Target, small ribosomal subunit protein uS11 from Rubrobacter xylanophilus: MGRQRQQRSRGSRSRRRVRKNISTAVVHIKSSFNNTIISVTDQEGNVIAWESAGSMGFKGSRKSTPYAAQMTAESAANKAMEHGVKRVDIQVKGHGSGRDMAARTFQAMGIEVLSIKDVTGQPHNGCRPPKRRRG

Starting antibody Fv: VH: EVQLLESGPGLVKPSQTLSLTCTVSGGSISSRYYQWSWIRQHPGKGLEWIGYIYVNGVTHYNPSLKSRVAMSVDTSKNQFSLTLSSVTAADTAVYYCARREGGIPALKIWGQGTLVTVSS VL: DIQMTQSPSSLSASVGDRVTIACRASQSIYDFLNWYQQKPGKAPKLLIYAADDLQSGVPSRFSGSGSGTDFTLTISSVRPEDFATYFCQQMDVTTSTFGQGTKVDIK

The predicted pose of the binder on its target:
């Protein structure tokens, strides 16, 4: 890891998020005809970063485009890098074309992709990603 | 408001290295959400994307130029730079810097452009 | 490598005319297509991104359509300030390619 990330403190306005200092993470990409949802977890499945096409402001049919998937992935990747993420294993789920664009985006931003696995139809960890508040 | 300004020599001799700097004012280069781009326009012709750089140093270059291009960011000076080695007359162009917006994957903010002539 | 081809290369129009410019990609670029306007001596100005999203401050007479490989910029009723050169651009996360441009002249 190139630097130590400070955990955000609780109970003040400067404490908006907790930095986890996680260099290797798992990226979960869920792609459908209606949306692209991306979560980044530690090796134990705890969510450290989350984004969706809807939370990025895309609406209607635009949420299902590869364009929206690229923008969603850029946002999720930036949030993950704030926690020190440098390497990821990627798990993709669904059949939308946005899943491939999202995975390609992590690679293009300089995050080392260790593996890409299609887990469509497999049980996932079951944790719902937390909603991110934007000020 | 954010403004971009290209600077560098207007005349470069063949086989030398062209070097340009883009200075950012009215905003910071440090955000990871932007890509800092170079584009050129040959006389009487269209636009050619050269490449872009993230503030973390990750680059993507036009494949036709990749062997001759390098880009860098200097956050202390709020600048990013382009070098193009082994220039020929075919590299004569107006060079633009531009910012790709996070959330709008397009080049919204452009510099005014600077003419670079490659001639003996 | 993705090639972007605009047609026509130039056209003449009168104020009030409907102007249509086509842009074709050599392979599918989904909706990763932008349109720019450039006046002589000036930098390009973004008009439309994501094929059909109008950039803030751009008049509603400009519109974009298309997806995949075939895209269109339309000016519904040309005004004097619209005489310029128009470029399409493919832009994804790693690459970008411009079309060769379409010059729109006043008749």
């Amino acid at each position: 890891m190139g630097r130590q990330r400070q955990q955000r403190s609780r109970g003040s306005r400067s404490r908006r998020r907790v930095r986890k200092n996680i260099s290797t993470a798992v990226v979960h990409i869920k792609s459908s005809f209606n949306n692209t949802i991306i979560s980044v977890t530690d090796q134990e499945g705890n969510v450290i970063a989350w984004e969706s096409a809807g939370s990025m402001g895309f609406k209607g049919s635009r949420k299902s485009t590869p364009y929206a998937a690229q923008m969603t992935a850029e946002s999720a990747a930036n949030k993950a890098m704030e926690h020190g993420v440098k390497r990821v294993d990627i798990q993709v789920k669904g059949h939308g074309s946005g899943r491939d664009m999202a995975a390609r985006t992590f690679q293009a931003m300089g995050i080392e992709v260790l593996s890409i696995k299609d887990v469509t139809g497999q049980p996932h960890n079951g944790c719902r990603p937390p909603k991110r508040r934007r000020g | 408001e954010v403004q971009l300004l290209e600077s560098g020599p207007g005349l470069v001799k063949p086989s030398q290295t062209l070097s340009l700097t883009c200075t950012v004012s009215g905003g910071s280069i440090s955000s990871r959400y932007y890509q800092w781009s170079w584009i050129r326009q040959h006389p009487g012709k269209g636009l050619e994307w050269i490449g872009y750089i993230y503030v973390n140093g990750v680059t993507h270059y036009n494949p036709s130029l990749k062997s001759r291009v390098a880009m860098s960011v200097d956050t202390s000076k709020n600048q990013f730079s382009l070098t193009l080695s082994s220039v020929t007359a075919a590299d004569t162009a107006v060079y633009y810097c531009a910012r790709r917006e996070g959330g709008i994957p397009a080049l919204k903010i452009w510099g005014q452009g600077t003419l670079v002539t490659v001639s003996s | 490598d993705i090639q972007m081809t605009q047609s026509p290369s130039s056209l003449s129009a009168s104020v009030g005319d409907r102007v249509t410019i086509a842009c074709r990609a050599s392979q599918s670029i989904y909706d990763f297509l932008n349109w720019y306007q450039q006046k002589p001596g000036k930098a390009p100005k973004l008009l439309i991104y994501a094929a059909d999203d109008l950039q803030s401050g751009v008049p509603s007479r400009f519109s974009g359509s298309g997806s995949g490989t075939d895209f269109t910029l339309t000016i519904s009723s040309v005004r004097p300030e619209d005489f310029a050169t128009y470029f399409c651009q493919q832009m994804d996360v790693t690459t970008s390619t411009f079309g060769q441009g379409t010059k729109v002249d006043i008749k």

The site is mostly helical. It combines nonpolar surface (Pro66, Tyr67, Met71, Met101, Ala108, Met109) with polar Gln70 and Asn78, basic Arg62 and Arg104, and acidic Glu74 and Glu82. Antibody residues are marked VH or VL and numbered sequentially along each chain; unmarked residues are the target's. All structures and outcomes here are computational predictions, presumably reasonable guesses but not measured results.

## VL D92Y

VL Asp92, in CDR-L3, forms a salt bridge with Arg104. The swap is strongly disfavored by the calculation. The mutant cannot be placed reliably, perhaps because a bulky, uncharged ring suits the space beside this arginine poorly.

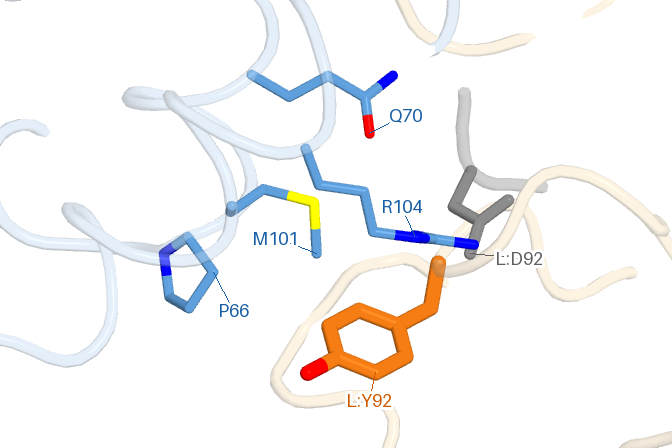
VL D92Y laid onto the earlier pose near Gln70, Met101 and Arg104, with the old side chain gray, the new one orange and target residues blue. Dashes in these pictures mark polar contacts in a single prediction; the discussion ignores those that don't recur across predictions.

## VH R32K + VL Y30Q

VH Arg32 (CDR-H1) pairs with Glu82, and VL Tyr30 (CDR-L1) rests on Pro66. The score is essentially unchanged, and neither swap is kept. The lysine finds no stable partner, while the glutamine still meets Pro66, so neither original side chain appears indispensable.

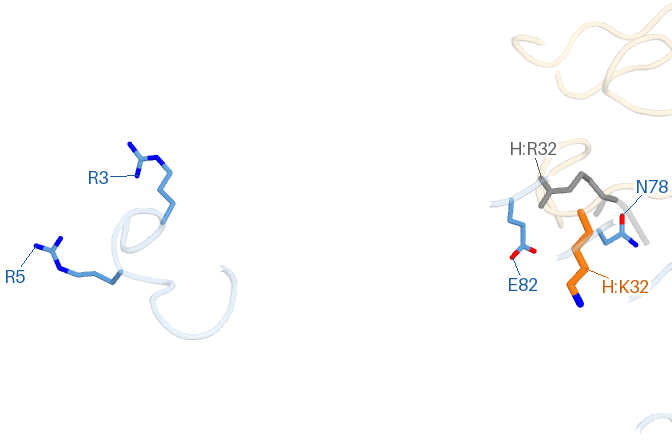
VH R32K with Arg3, Arg5, Asn78 and Glu82.

## VL D31M + VL D92H

VL Asp31 lies against Tyr67, and VL Asp92 pairs with Arg104. Together the swaps are computed to be unfavorable, and the pose becomes uncertain. Once again a ring replaces the acid at VL 92, which is a plausible cause, but the methionine's effect cannot be separated from it.

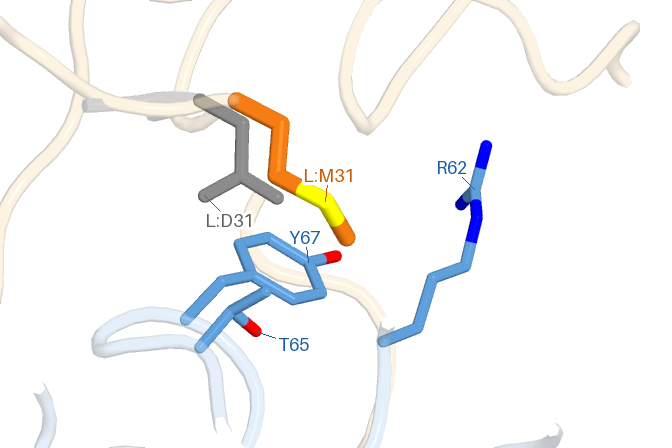
VL D31M with Arg62, Thr65 and Tyr67.

## VH G102S + VL D31L

VH Gly102, in CDR-H3, has no consistent contact; VL Asp31 touches Tyr67. This mutant is predicted to strengthen binding and becomes the current lead. The serine only grazes Glu74, and the leucine sits on Tyr67. A nonpolar side chain may suit that ring better than a carboxylate, though neither swap is tested alone. The gain comes even though the salt bridges to Glu82 and Arg104 drop out of this model.

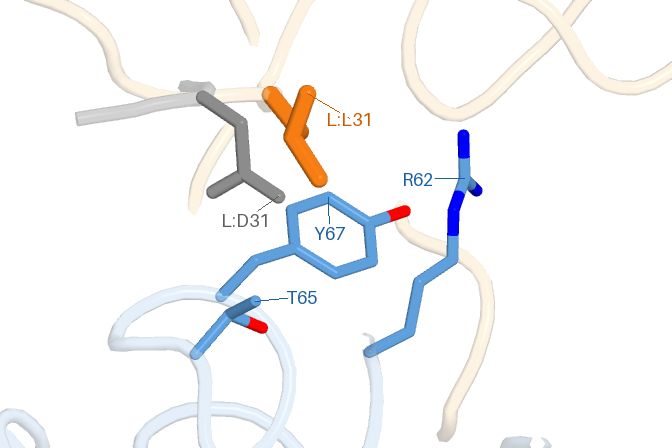
VL D31L with Arg62, Thr65 and Tyr67.

## VH Y54F + VL D53Q

In the current lead, VH Tyr54 (CDR-H2) packs against Met109 and hydrogen-bonds to Glu74, while VL Asp53 (CDR-L2) pairs with Arg62. The calculation favors the mutant, and both swaps carry forward. The phenylalanine stays on Met109, and the glutamine just brushes Arg62. Two polar interactions are given up, so the contacts do not explain the gain.

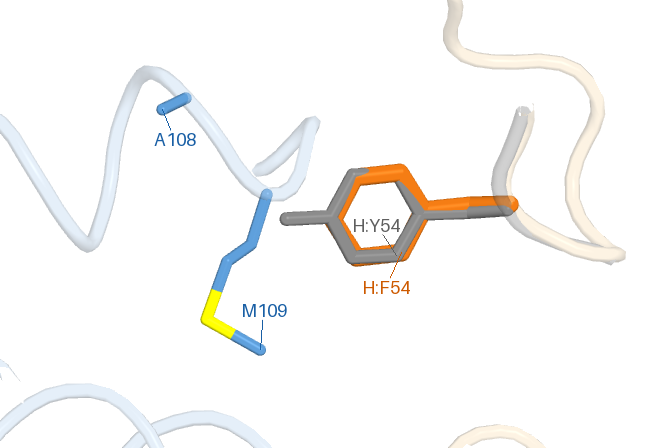
VH Y54F with Ala108 and Met109, the old binder laid onto the new pose.

## VL A50W

VL Ala50, in CDR-L2, sits against Tyr67. Tryptophan here is predicted to weaken binding sharply. No dependable pose emerges, probably because an indole cannot fit where a methyl group meets the tyrosine.

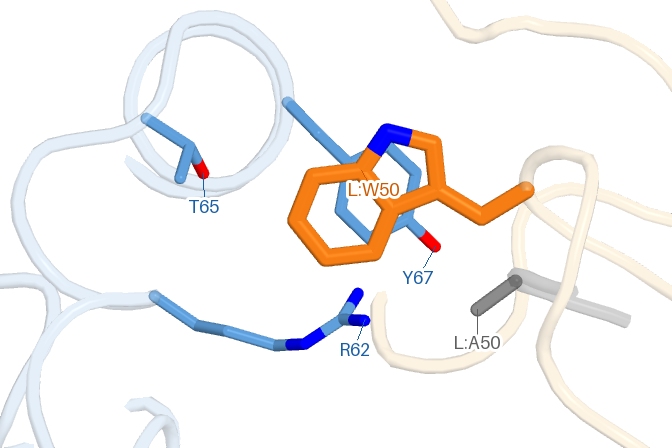
VL A50W with Arg62, Thr65 and Tyr67.

## VH V58T

VH Val58, in CDR-H2, touches Gly110. The swap is computed to be neutral, and valine stays. Threonine contacts Met109 and Gly110, suggesting that a similar branched shape serves this edge of the site with or without a hydroxyl.

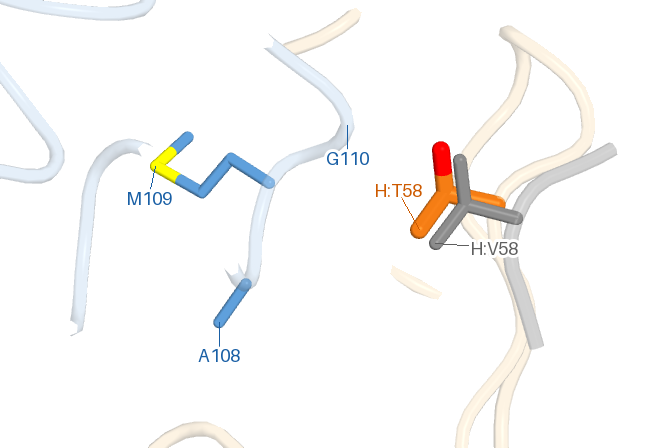
VH V58T with Ala108, Met109 and Gly110.

## VL Y30M

VL Tyr30 leans on Pro66. By the score, the mutant is far inferior. Methionine still reaches Pro66, so the contacts leave the drop unexplained. A simple need for a ring is doubtful, since glutamine was tolerated in an earlier pair.

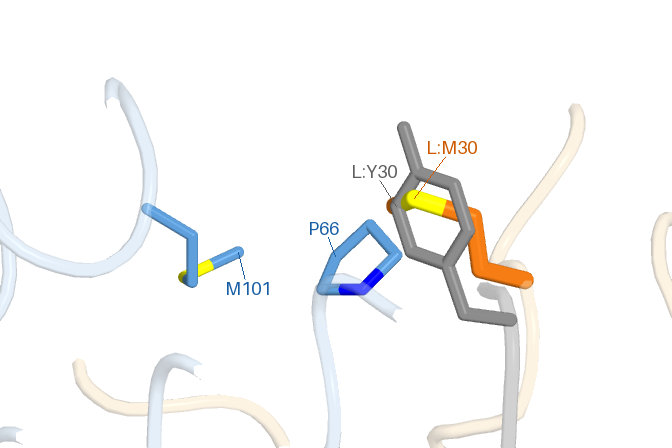
VL Y30M with Pro66 and Met101.

## VH P105I

VH Pro105, in CDR-H3, packs against Tyr67 and Met71. The swap is computed to be favorable, and this mutant takes over as the current lead. Isoleucine keeps both contacts, adds Gln70 and makes a backbone hydrogen bond to Tyr67. Elsewhere, VL Thr94 gains a hydrogen bond to Arg104, and VH Gly103 loses one to Glu74. Removing proline frees a backbone NH and relaxes the loop, which may let it settle better on the helix.

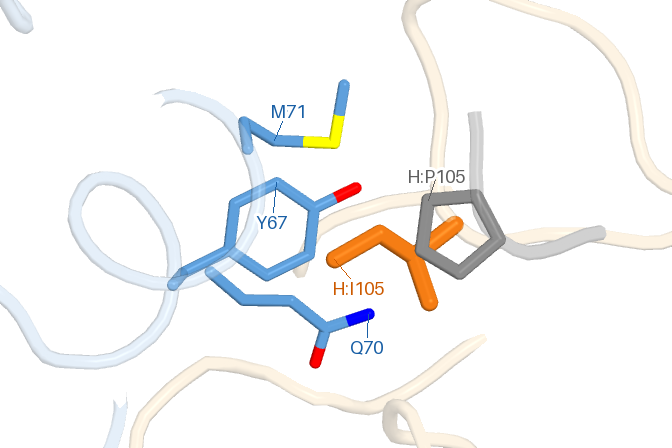
VH P105I with Tyr67, Gln70 and Met71.

## VL D92E

VL Asp92 again pairs with Arg104 in the current lead. The calculation has no real preference, so aspartate remains. Glutamate only skims Gln70, Met101 and Arg104. A flexible acid thus seems acceptable here even without a firm salt bridge.

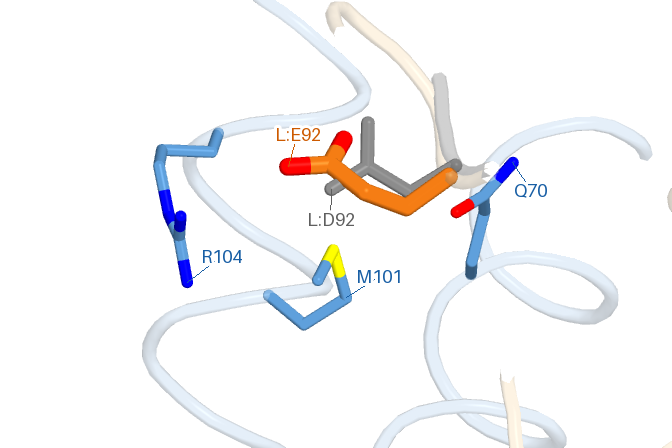
VL D92E with Gln70, Met101 and Arg104.

## VL F32L

VL Phe32, in CDR-L1, contacts Pro66, Tyr67, Gln70 and Met101. Leucine is disfavored by the calculation. It retains only Tyr67, and the VH contacts with Glu82 and the Met109 backbone also lapse. The broad ring probably spans a patch that leucine cannot cover.

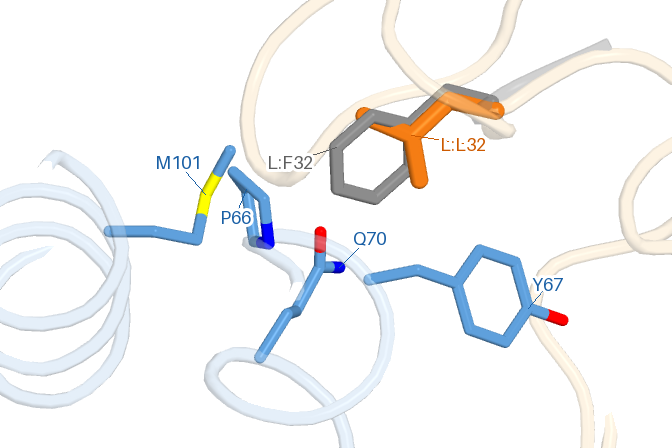
VL F32L with Pro66, Tyr67, Gln70 and Met101.

## VH R32N + VH R100I

VH Arg32 lies along Asn78 and pairs with Glu82; VH Arg100, in CDR-H3, pairs with Glu74. The mutant is computed to be highly unfavorable. The asparagine hardly reaches Asn78, and the isoleucine has no lasting contact, although VH Ser102 picks up a hydrogen bond to Glu74. Because the Glu82 bridge has been lost before without harm, VH Arg100 is the likelier loss to matter.

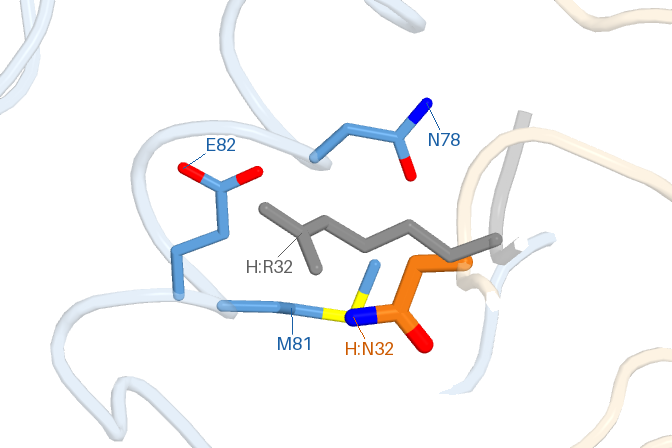
VH R32N with Asn78, Met81 and Glu82.

## VH I105N

VH Ile105 touches Tyr67, Gln70 and Met71, with a backbone hydrogen bond to Tyr67. Predicted binding is about the same, and isoleucine is retained. Asparagine contacts only Met71, but neighboring VH Ile104 takes over the backbone bond. The earlier gain may therefore owe more to removing proline than to adding nonpolar bulk.

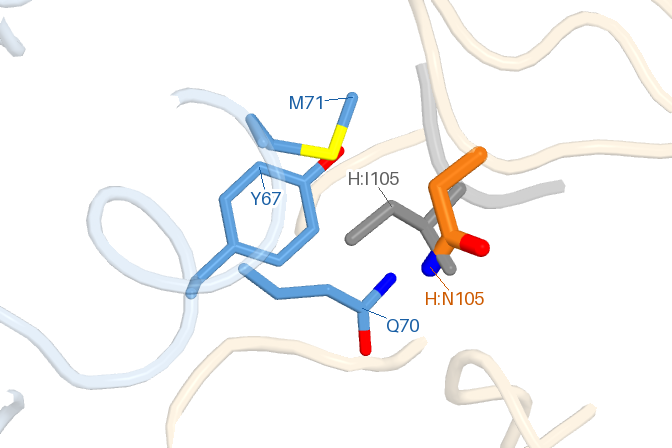
VH I105N with Tyr67, Gln70 and Met71.

## VL V93P

VL Val93, in CDR-L3, packs against Gln70, Thr105 and Ala108, and its backbone hydrogen-bonds to Gln70. The mutant scores level with the current lead and is not adopted. Proline loses the hydrogen bond but touches Gln70 and Met101, so this compact nonpolar residue may trade one set of contacts for another.

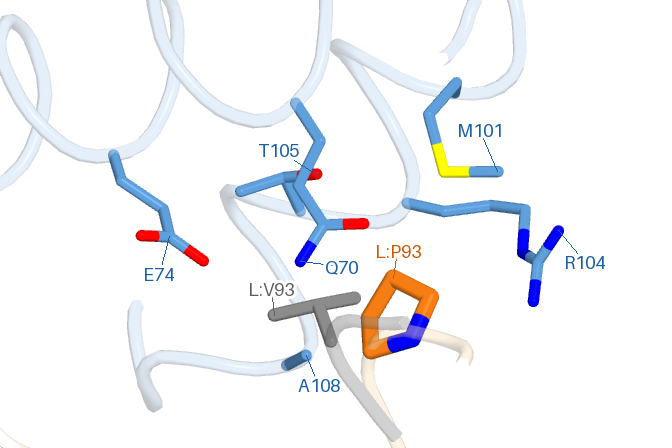
VL V93P with Gln70, Glu74, Met101, Arg104, Thr105 and Ala108.

## VH R100F + VL Y30F

VH Arg100 pairs with Glu74, and VL Tyr30 rests on Pro66. These swaps are predicted to weaken binding greatly. VL Phe30 stays on Pro66, whereas VH Phe100 finds no steady partner, and VH contacts with Glu82 and Gly110 disappear. Losing the charge opposite Glu74 is a likely cause, but VL 30 can be sensitive too and may share the blame.

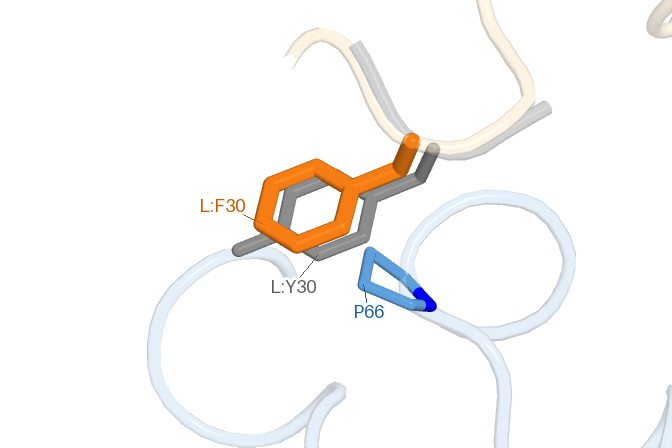
VL Y30F with Pro66.

## The best design

The best design carries VH Y54F + G102S + P105I and VL D31L + D53Q. It is far superior to the start by the score, and its interface is modelled with confidence.

Final sequence: VH: EVQLLESGPGLVKPSQTLSLTCTVSGGSISSRYYQWSWIRQHPGKGLEWIGYIFVNGVTHYNPSLKSRVAMSVDTSKNQFSLTLSSVTAADTAVYYCARRESGIIALKIWGQGTLVTVSS VL: DIQMTQSPSSLSASVGDRVTIACRASQSIYLFLNWYQQKPGKAPKLLIYAADQLQSGVPSRFSGSGSGTDFTLTISSVRPEDFATYFCQQMDVTTSTFGQGTKVDIK

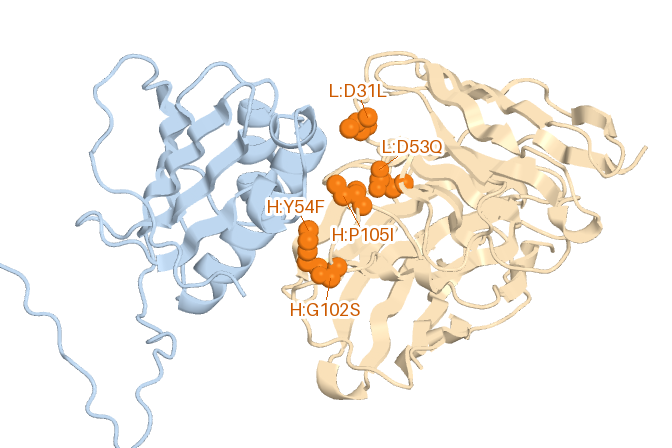
The final complex, with the target pale blue, the binder pale orange and the side chains that differ from the start as orange spheres.

## What this target wants

The predictions favor close packing around Pro66 and Tyr67: a broad aromatic at VL 32, a small residue at VL 50 and tyrosine rather than methionine at VL 30. At VH 105, isoleucine or asparagine is preferable to proline, with the loop's backbone bonding to Tyr67. VL Leu31 on Tyr67 and VH Phe54 on Met109 belong to favored pairs, though their individual contributions are unknown.

Among the charges, the predictions favor keeping VH Arg100 opposite Glu74, on the evidence of double mutants only, and an acid at VL 92 near Arg104. The salt bridges from VH 32 and VL 53 look dispensable, and VH 58 and VL 93 tolerate the similarly sized replacements tried. Avoid bulky rings at VL 50 and VL 92, a smaller side chain at VL 32, and nonpolar replacements for VH Arg100.